Client: The surface my nanobody covers is a helical face, with neighbouring strands and loops, on the ribosomal processing cysteine protease Prp from Ferroacidibacillus organovorans. Numbering is sequential along each chain, with no antibody scheme.

Target: MIRVTVTRNENQTIERVVVSGHAGAGPLGFDLVCAGVSTLVVTCVNSIERLTGLHLNEVERDGYVRFDVPQSRDAQLLAEGMLIGVQDMEREYGAHITLRTMGKNK

Starting binder: QVQLVESGGGLVQPGGSLRLSCVDSRSGILVALSNWYRQAPGKERELVAALIYGFGANYADSVKGRFTISRDNAKNTVYLQMRDLKPEDTAVYYCNLAGSPFDLNGPWGQGTQVTVSS

Predicted structure:
């Protein structure tokens, strides 16, 4: 199970994203659900850094990714785009991915 | 013009070790998918190892326990550590970054030759 946990602040902007676990979606040589989530996360982090110059304090290891999302409008838009992709994957692969939002306005 | 440069191949005796390197000077800060393929003469290119950002590595059964894929993001380099090499590991080895493990359409470098013979 991949768990994507989004922490939002009082004004509903994204503060932090944590991705943990593994999909266990089987053996087509490699786990396609993990590959999909990895691509969404990497595209998001790379896009924010390349297009805004802001850093996300990213940490990565096997079964764990964490990054902070800058409060700039452009960084928030790119991070929201990533979460739409995660939500769409959860809709299609809900046995392998769950998206959870933390914060007081949730 | 993406240039992937494989290196580290050579001639080695059975049971020996080699470490292959793959450098991509144009990639972004992070790479989602890092793969090693190999192709022996007269055979199809086959995936031997994949590293998925955030989710670790997976290996072909024929190399599991003997090969280790890793990435150094600061050097933009992916490694394939090969141990306990066998004659059947003889092939040209290719890396592929940022594609799906099933995407064989990415740009290919010249590869690096690994020859295992007594």
């Amino acid at each position: 199970m991949i768990r994507v946990t989004v922490t939002r602040n009082e004004n509903q902007t994204i503060e932090r994203v944590v991705v943990s676990g593994h999909a266990g979606a089987g053996p087509l040589g490699f786990d396609l659900v993990c590959a999909g989530v990895s691509t969404l996360v990497v595209t998001c982090v790379n896009s924010i850094e390349r297009l805004t110059g802001l850093h996300l304090n990213e940490v990565e290891r096997d079964g764990y990714v964490r990054f902070d999302v800058p409060q700039s409008r452009d960084a928030q838009l790119l991070a929201e785009g990533m979460l739409i992709g995660v939500q769409d994957m959860e809709r299609e692969y809900g046995a392998h991915i769950t998206l959870r939002t933390m914060g007081k306005n949730k | 013009q993406v240039q992937l440069v494989e290196s580290g191949g050579g001639l080695v005796q059975p049971g020996g070790s080699l470490r292959l390197s793959c450098v991509d000077s144009r990639s972004g800060i992070l790479v989602a998918l890092s793969n090693w393929y190999r192709q022996a003469p007269g055979k199809e290119r086959e995936l031997v190892a994949a590293l998925i950002y955030g989710f670790g590595a997976n290996y072909a059964d024929s190399v599991k326990g003997r090969f280790t894929i890793s990435r150094d993001n600061a050097k933009n380099t992916v490694y394939l550590q090969m141990r306990d090499l066998k004659p059947e590991d003889t092939a040209v080895y290719y890396c592929n970054l940022a594609g799906s493990p099933f995407d064989l359409n990415g740009p290919w470098g010249q590869g690096t030759q690994v020859t295992v013979s007594s």

Consultant: All structures and binding changes here are computed, not observed. The binder's CDR1 lies along the target helix bearing Ser38, Val42 and Asn46. CDR2 sits between that helix and the target strands around Glu60, while CDR3 reaches a loop at target Leu28.

Client: Does the mutant with Ala50Lys, Ile52Val, Gly54Leu and Phe55Ala lose affinity?

Consultant: Yes, the predicted loss is large, and no reliable pose emerges. Binder Phe55 normally fills a pocket including target Ile2, Val19, Cys34 and Val37, which alanine could hardly do. Binder Gly54 makes backbone hydrogen bonds to target Glu60, Gly63 and Tyr64. Either edit could matter.

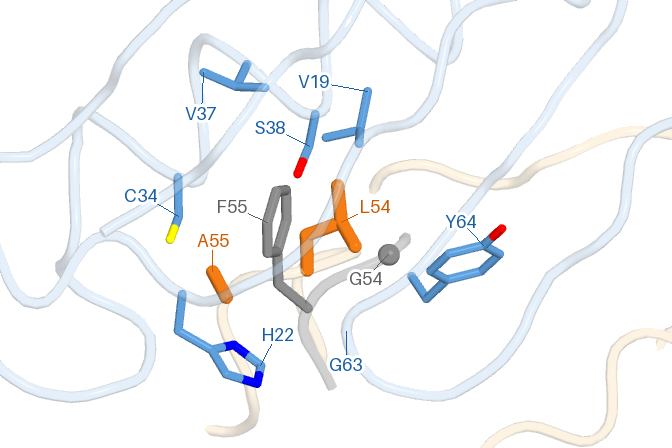
Phe55Ala and Gly54Leu near target Cys34, Val37 and Gly63, with old side chains gray, new ones orange and target residues blue. Here and below, any dashes link polar atoms that lie close in one sampled model; the text follows the consensus of the predictions, so the two can differ.

Client: Were the binder to carry Ala32Asn, how would it fare?

Consultant: Likely far worse than the running best. Binder Ala32 nestles against target Ser38, Thr39 and Val42. Asparagine gains a hydrogen bond to Thr39 but loses the backbone bond to Ser38, suggesting that a small side chain lets the loop sit properly.

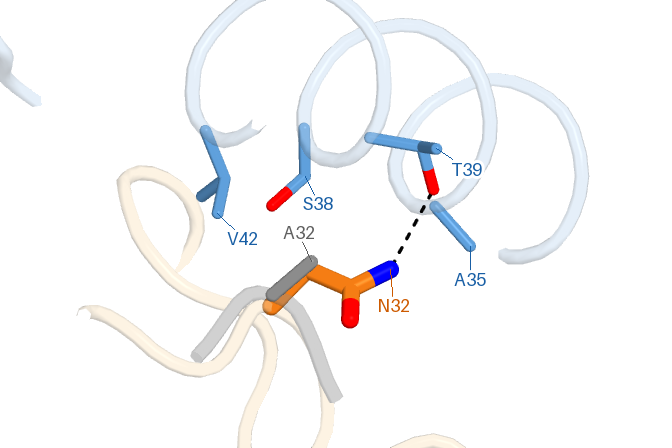
Ala32Asn beside target Ser38, Thr39 and Val42.

Client: How does Gly28Pro with Phe55Leu, Asn58Gln and Phe102Leu compare?

Consultant: It falls far short in the prediction. Binder Leu55 still touches target Ile2, Cys34 and Val37, but loses the rest of the pocket and the backbone bond to His22. New loop contacts from binder Gln58 and Leu102 do not rescue it. An underfilled pocket is a plausible cause.

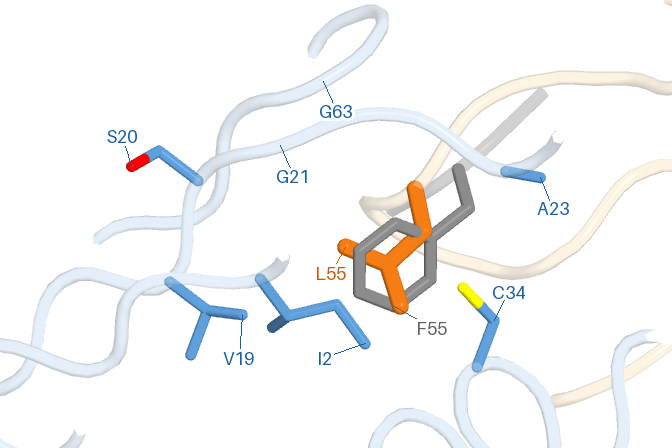
Phe55Leu among target Ile2, Val19 and Cys34.

Client: Does the mutant with Leu30Ala, Tyr53His, Gly54Ser and Phe102Leu bind more tightly?

Consultant: No, far less tightly by prediction, with no trustworthy placement. Binder Leu30 normally covers target Val42 and Val45, while binder Tyr53 lies over Val42 and Val65 and hydrogen-bonds to Glu58. Shrinking both could weaken that hydrophobic patch, though no edit is isolated.

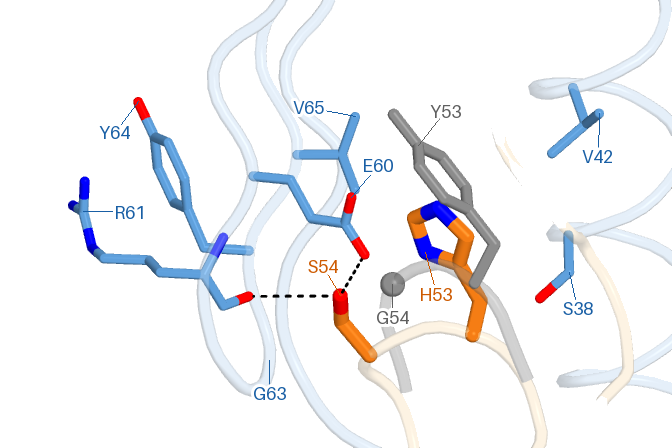
Gly54Ser and Tyr53His near target Val42, Glu60 and Val65.

Client: Evaluate Ile29Val, Gly54Arg, Phe55Leu and Tyr59Phe together: better, worse or equivalent?

Consultant: A much worse predicted binder, without a dependable pose. Binder Ile29 only grazed the target and Tyr59 had no steady contact, so suspicion falls on the bulk added at 54 and the ring removed at 55.

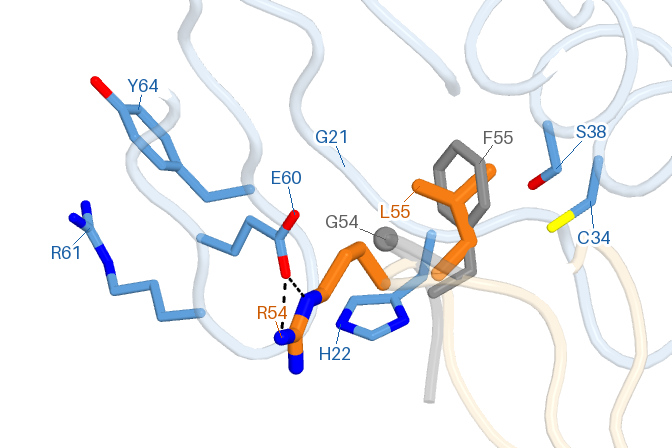
Phe55Leu and Gly54Arg near target His22, Cys34 and Glu60.

Client: Does combining Leu30Phe, Val31Met, Ala32Pro and Gly56Ser cost affinity?

Consultant: Yes, a great deal in the model, which cannot place it confidently. Proline lacks a backbone NH and restricts the loop, so it may disrupt binder Ala32's bond to target Ser38. The larger ring at binder position 30 might also crowd the helix.

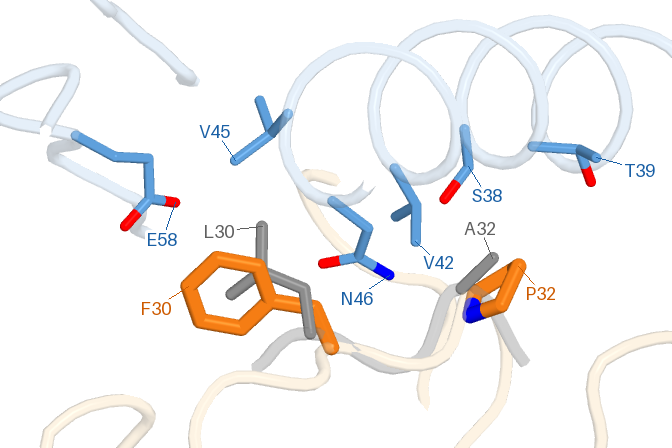
Leu30Phe and Ala32Pro along target Ser38, Val42 and Asn46.

Client: How would the binder fare with Leu30Tyr, Leu33Ala, Gly56Tyr and Pro101Phe?

Consultant: Likely far worse, with its position unresolved. Binder Leu33 rested on target Ala35, which alanine may not reach, and tyrosine may fit poorly where binder Leu30 met target Val42 and Val45. Both explanations are tentative.

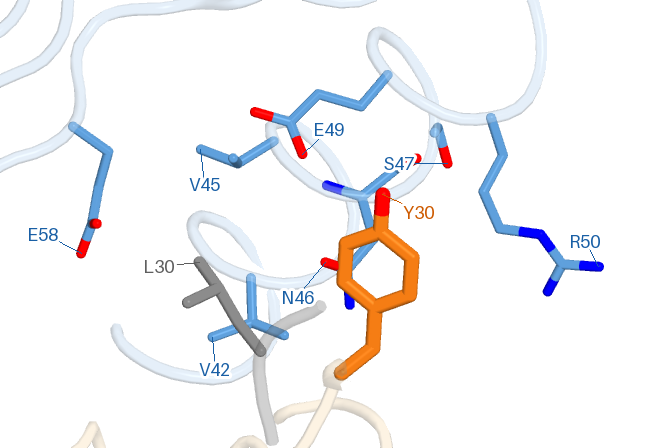
Leu30Tyr, laid onto the earlier design's pose, near target Val42, Val45 and Asn46.

Client: How does Leu33Phe compare with the running best?

Consultant: It outperforms it in the prediction and is carried forward. Like leucine, this CDR1 ring rests on target Ala35. Elsewhere, binder Asn58 gains a hydrogen bond to target Leu28's backbone and binder Phe102 meets target Phe30, while CDR2 loses some packing. The ring may help settle the neighbouring loops.

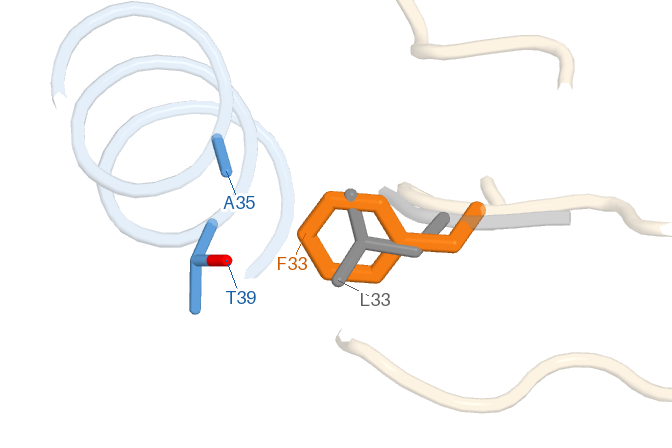
Leu33Phe beside target Ala35 and Thr39.

Client: Does Phe33Met bind more tightly?

Consultant: No, less tightly, as modelled. Methionine only brushes target Ala35, and that new hydrogen bond and the contact with target Phe30 both disappear. A rigid ring seems to support this region better than a flexible chain.

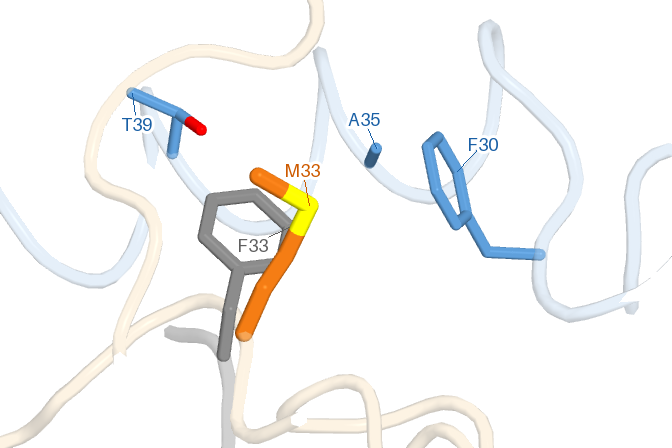
Phe33Met near target Phe30, Ala35 and Thr39.

Client: Evaluate Gly54Asp, Gly56Phe, Pro101Asn and Phe102Asn together.

Consultant: A far worse predicted binder, with no convincing pose. Binder Asp54 would bring negative charge near target Glu60, and the CDR3 asparagines replace nonpolar groups that touched target Gly29 and Phe30. Their effects cannot be separated.

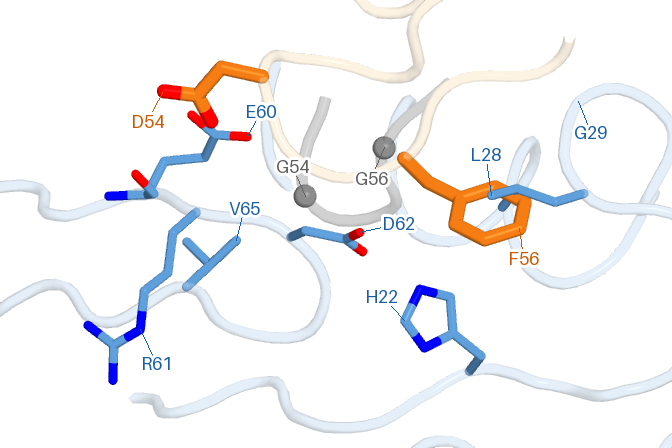
Gly54Asp and Gly56Phe, laid onto the earlier design's pose, near target Leu28, Glu60 and Asp62.

Client: Does Gly54Ser alone lose affinity?

Consultant: Yes, the computed loss is large, and even this small edit leaves the pose uncertain. Binder Gly54 bonds through its backbone to target Glu60 and Gly63, probably requiring a closeness or backbone shape that side chains prevent. That fits every earlier replacement here.

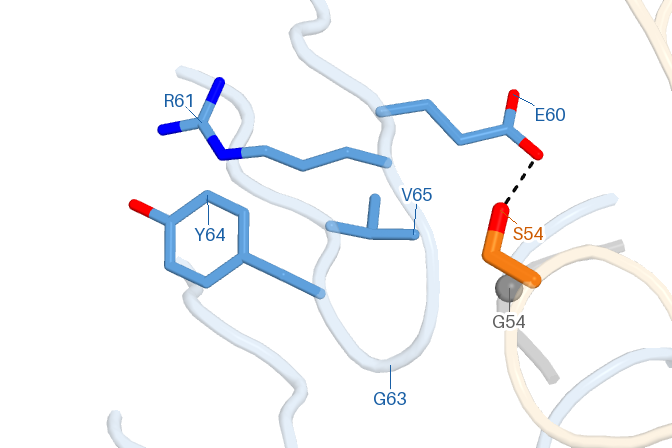
Gly54Ser beside target Glu60, Gly63 and Tyr64.

Client: Were the binder to carry Ile29Arg, how would it fare?

Consultant: Likely better, and it becomes the running best. In CDR1, isoleucine leaned on target Asn46, whereas arginine forms salt bridges with target Glu49 and Glu58. Pairing with this acidic patch apparently outweighs binder Tyr53's lost contact with Glu58.

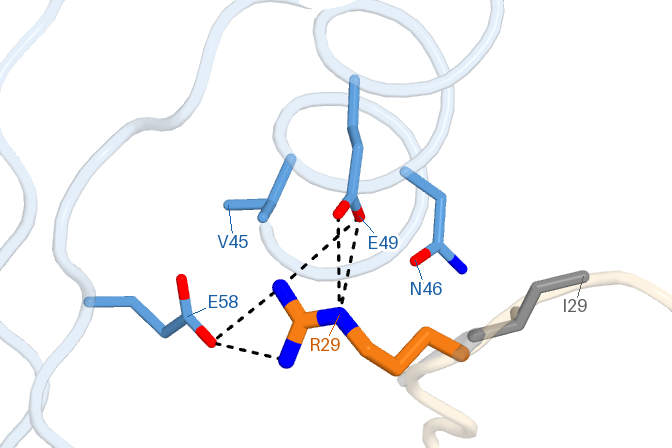
Ile29Arg near target Asn46, Glu49 and Glu58.

Client: How does the mutant with Leu30Glu, Val31Ile, Phe33Met and Gly56Asp compare?

Consultant: It is predicted to fall far short, and finds no reliable orientation. Binder Glu30 would put charge against target Val42 and Val45, and binder Asp56 would approach target Asp62. Both look unfavorable, and Phe33Met already scored worse alone.

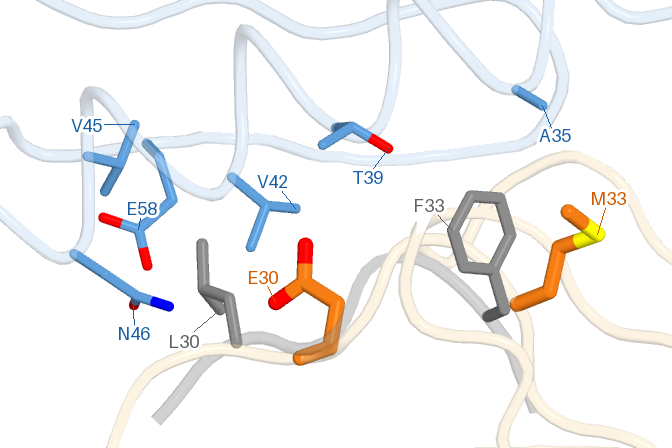
Leu30Glu and Phe33Met, laid onto the earlier design's pose, near target Ala35, Val42 and Val45.

Client: Does Tyr53Arg bind more tightly?

Consultant: No, the model has it binding far less tightly. Arginine pairs with target Glu58 and Glu60 but gives up tyrosine's packing on Val41, Val42 and Val65. Binder Arg29 also loses its salt bridges and ends up near target Arg50. The new charge seems to compete with Arg29 while uncovering a hydrophobic patch.

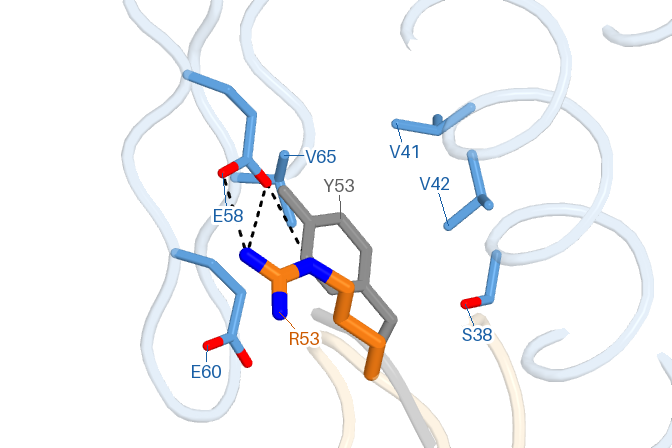
Tyr53Arg among target Val42, Glu58, Glu60 and Val65.

Client: Evaluate Gly28His, Tyr53Lys, Gly54Tyr and Phe55Trp together.

Consultant: A much worse predicted binder, with no settled pose. It loses both the ring at binder position 53 and the glycine at 54. Replacing either alone was already costly, so this says little about the other edits.

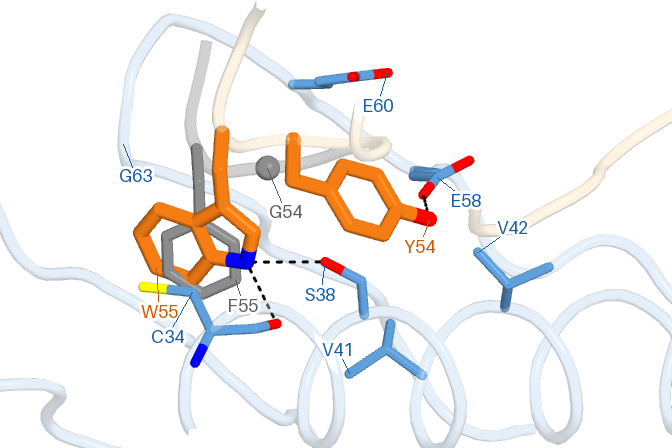
Phe55Trp and Gly54Tyr near target Cys34, Ser38 and Glu60.

Client: Does the mutant with Gly28Ser, Ala98Lys, Ser100Asp and Asn105Asp lose affinity?

Consultant: No, it gains predicted affinity, and all these edits are carried forward. Binder Gly28 only skimmed target Asn46, whereas serine packs there and hydrogen-bonds to target Arg50. Binder Tyr53 also regains its bond to target Glu58. The CDR3 edits make little or no contact, so serine is the most visible explanation, though it is not isolated.

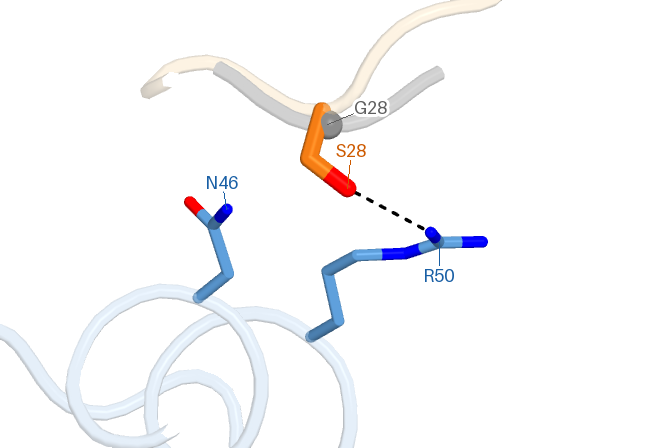
Gly28Ser beside target Asn46 and Arg50.

Client: How would the binder fare with Arg29Ile?

Consultant: Likely worse. Isoleucine touches target Glu49 but cannot form salt bridges, and binder Ser28 loses its hold on target Asn46 and Arg50. Arginine may therefore position its neighbour as well as pair charges.

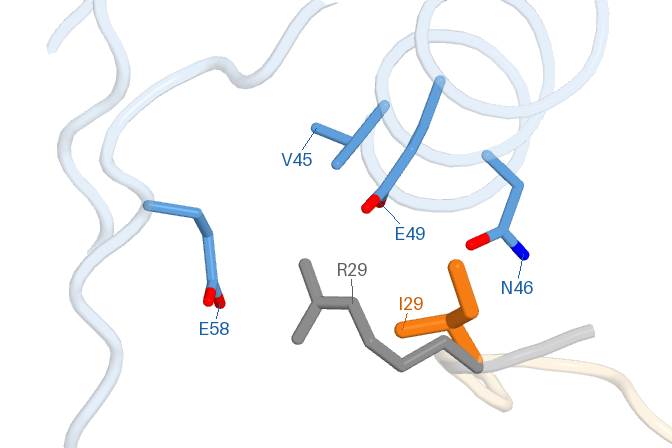
Arg29Ile near target Asn46, Glu49 and Glu58.

Client: How does Ser28Asp with Phe55Trp, Gly56Asp and Gly99Phe compare?

Consultant: It falls short in the prediction, despite attractive contacts. Binder Asp28 pairs with target Arg50, Trp55 occupies the pocket and hydrogen-bonds to Cys34 and Ser38, and Phe99 reaches target Phe30, Leu32 and Ala35. However, binder Asp56 sits against the like-charged target Asp62, the backbone bond to target His22 goes, and binder Phe102 leaves Phe30. These costs may outweigh the gains.

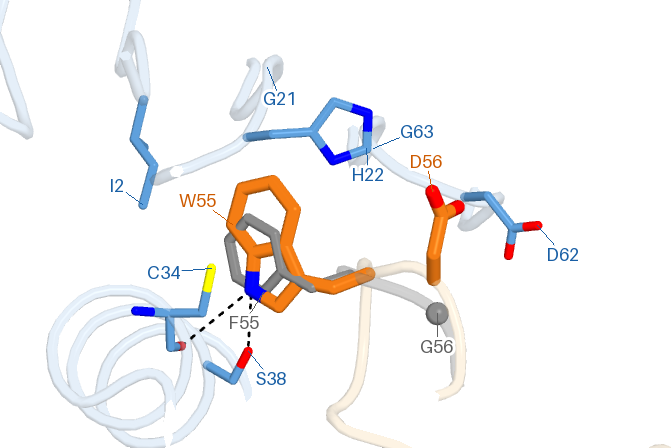
Phe55Trp and Gly56Asp near target Cys34, Ser38 and Asp62.

Client: Does the mutant with Arg29Asn, Phe55Asn, Asn58Gln and Pro101Ile bind more tightly?

Consultant: No, far less tightly by prediction, and the pose shifts. Binder Asn29 loses the salt bridges, Asn55 retains only target Cys34 from the pocket, and Ile101 leaves target Phe30. Weakening both CDR1 and CDR2 probably lets the binder slide.

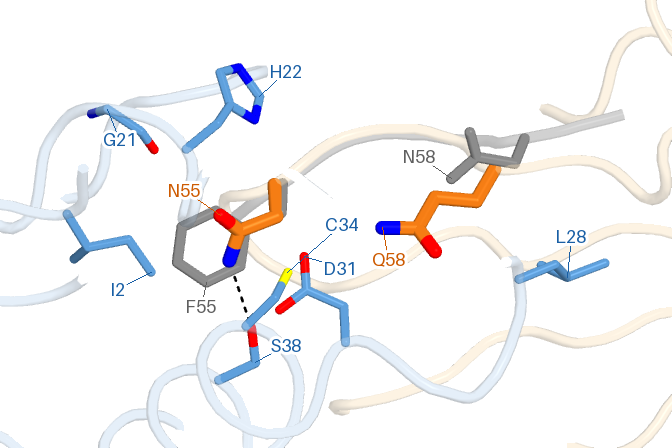
Phe55Asn and Asn58Gln near target His22, Leu28 and Cys34.

Client: Which design is best overall?

Consultant: The one carrying Gly28Ser, Ile29Arg, Leu33Phe, Ala98Lys, Ser100Asp and Asn105Asp. It is predicted to bind far better than the start, with a confidently modelled interface.

Its sequence: QVQLVESGGGLVQPGGSLRLSCVDSRSSRLVAFSNWYRQAPGKERELVAALIYGFGANYADSVKGRFTISRDNAKNTVYLQMRDLKPEDTAVYYCNLKGDPFDLDGPWGQGTQVTVSS

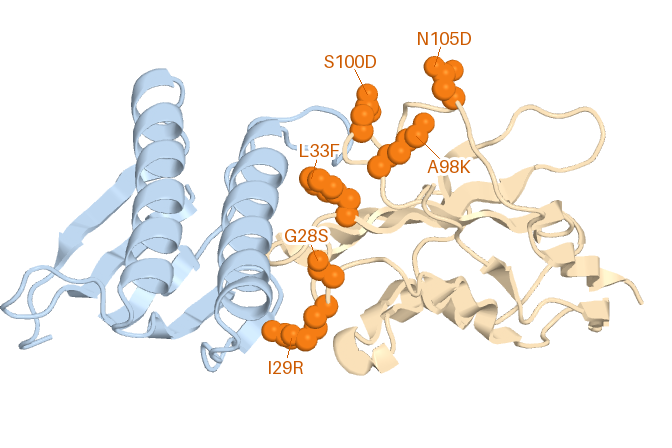
The whole final complex, target pale blue and binder pale orange, with side chains that differ from the start as orange spheres.

Client: What does this target want from a binder?

Consultant: In CDR2, the predictions favor Tyr53 over the target's valines and Gly54 against its backbone. They also favor Phe55 in the pocket by target Cys34, though that position was never edited alone.

In CDR1, they favor a small Ala32 by target Ser38, an aromatic Phe33 on Ala35, and a positive Arg29 between Glu49 and Glu58. With less direct evidence, they support a hydrophobic Leu30 on target Val42 and Val45, and a polar Ser28 by Arg50. CDR3's Pro101 and Phe102 add nonpolar contact with target Phe30.

They argue against any side chain at binder position 54, trading the ring at 53 for charge, enlarging 32, and probably shrinking 55 or placing an acid near target Asp62. New polar contacts appear to help most when the backbone bonds and hydrophobic packing survive.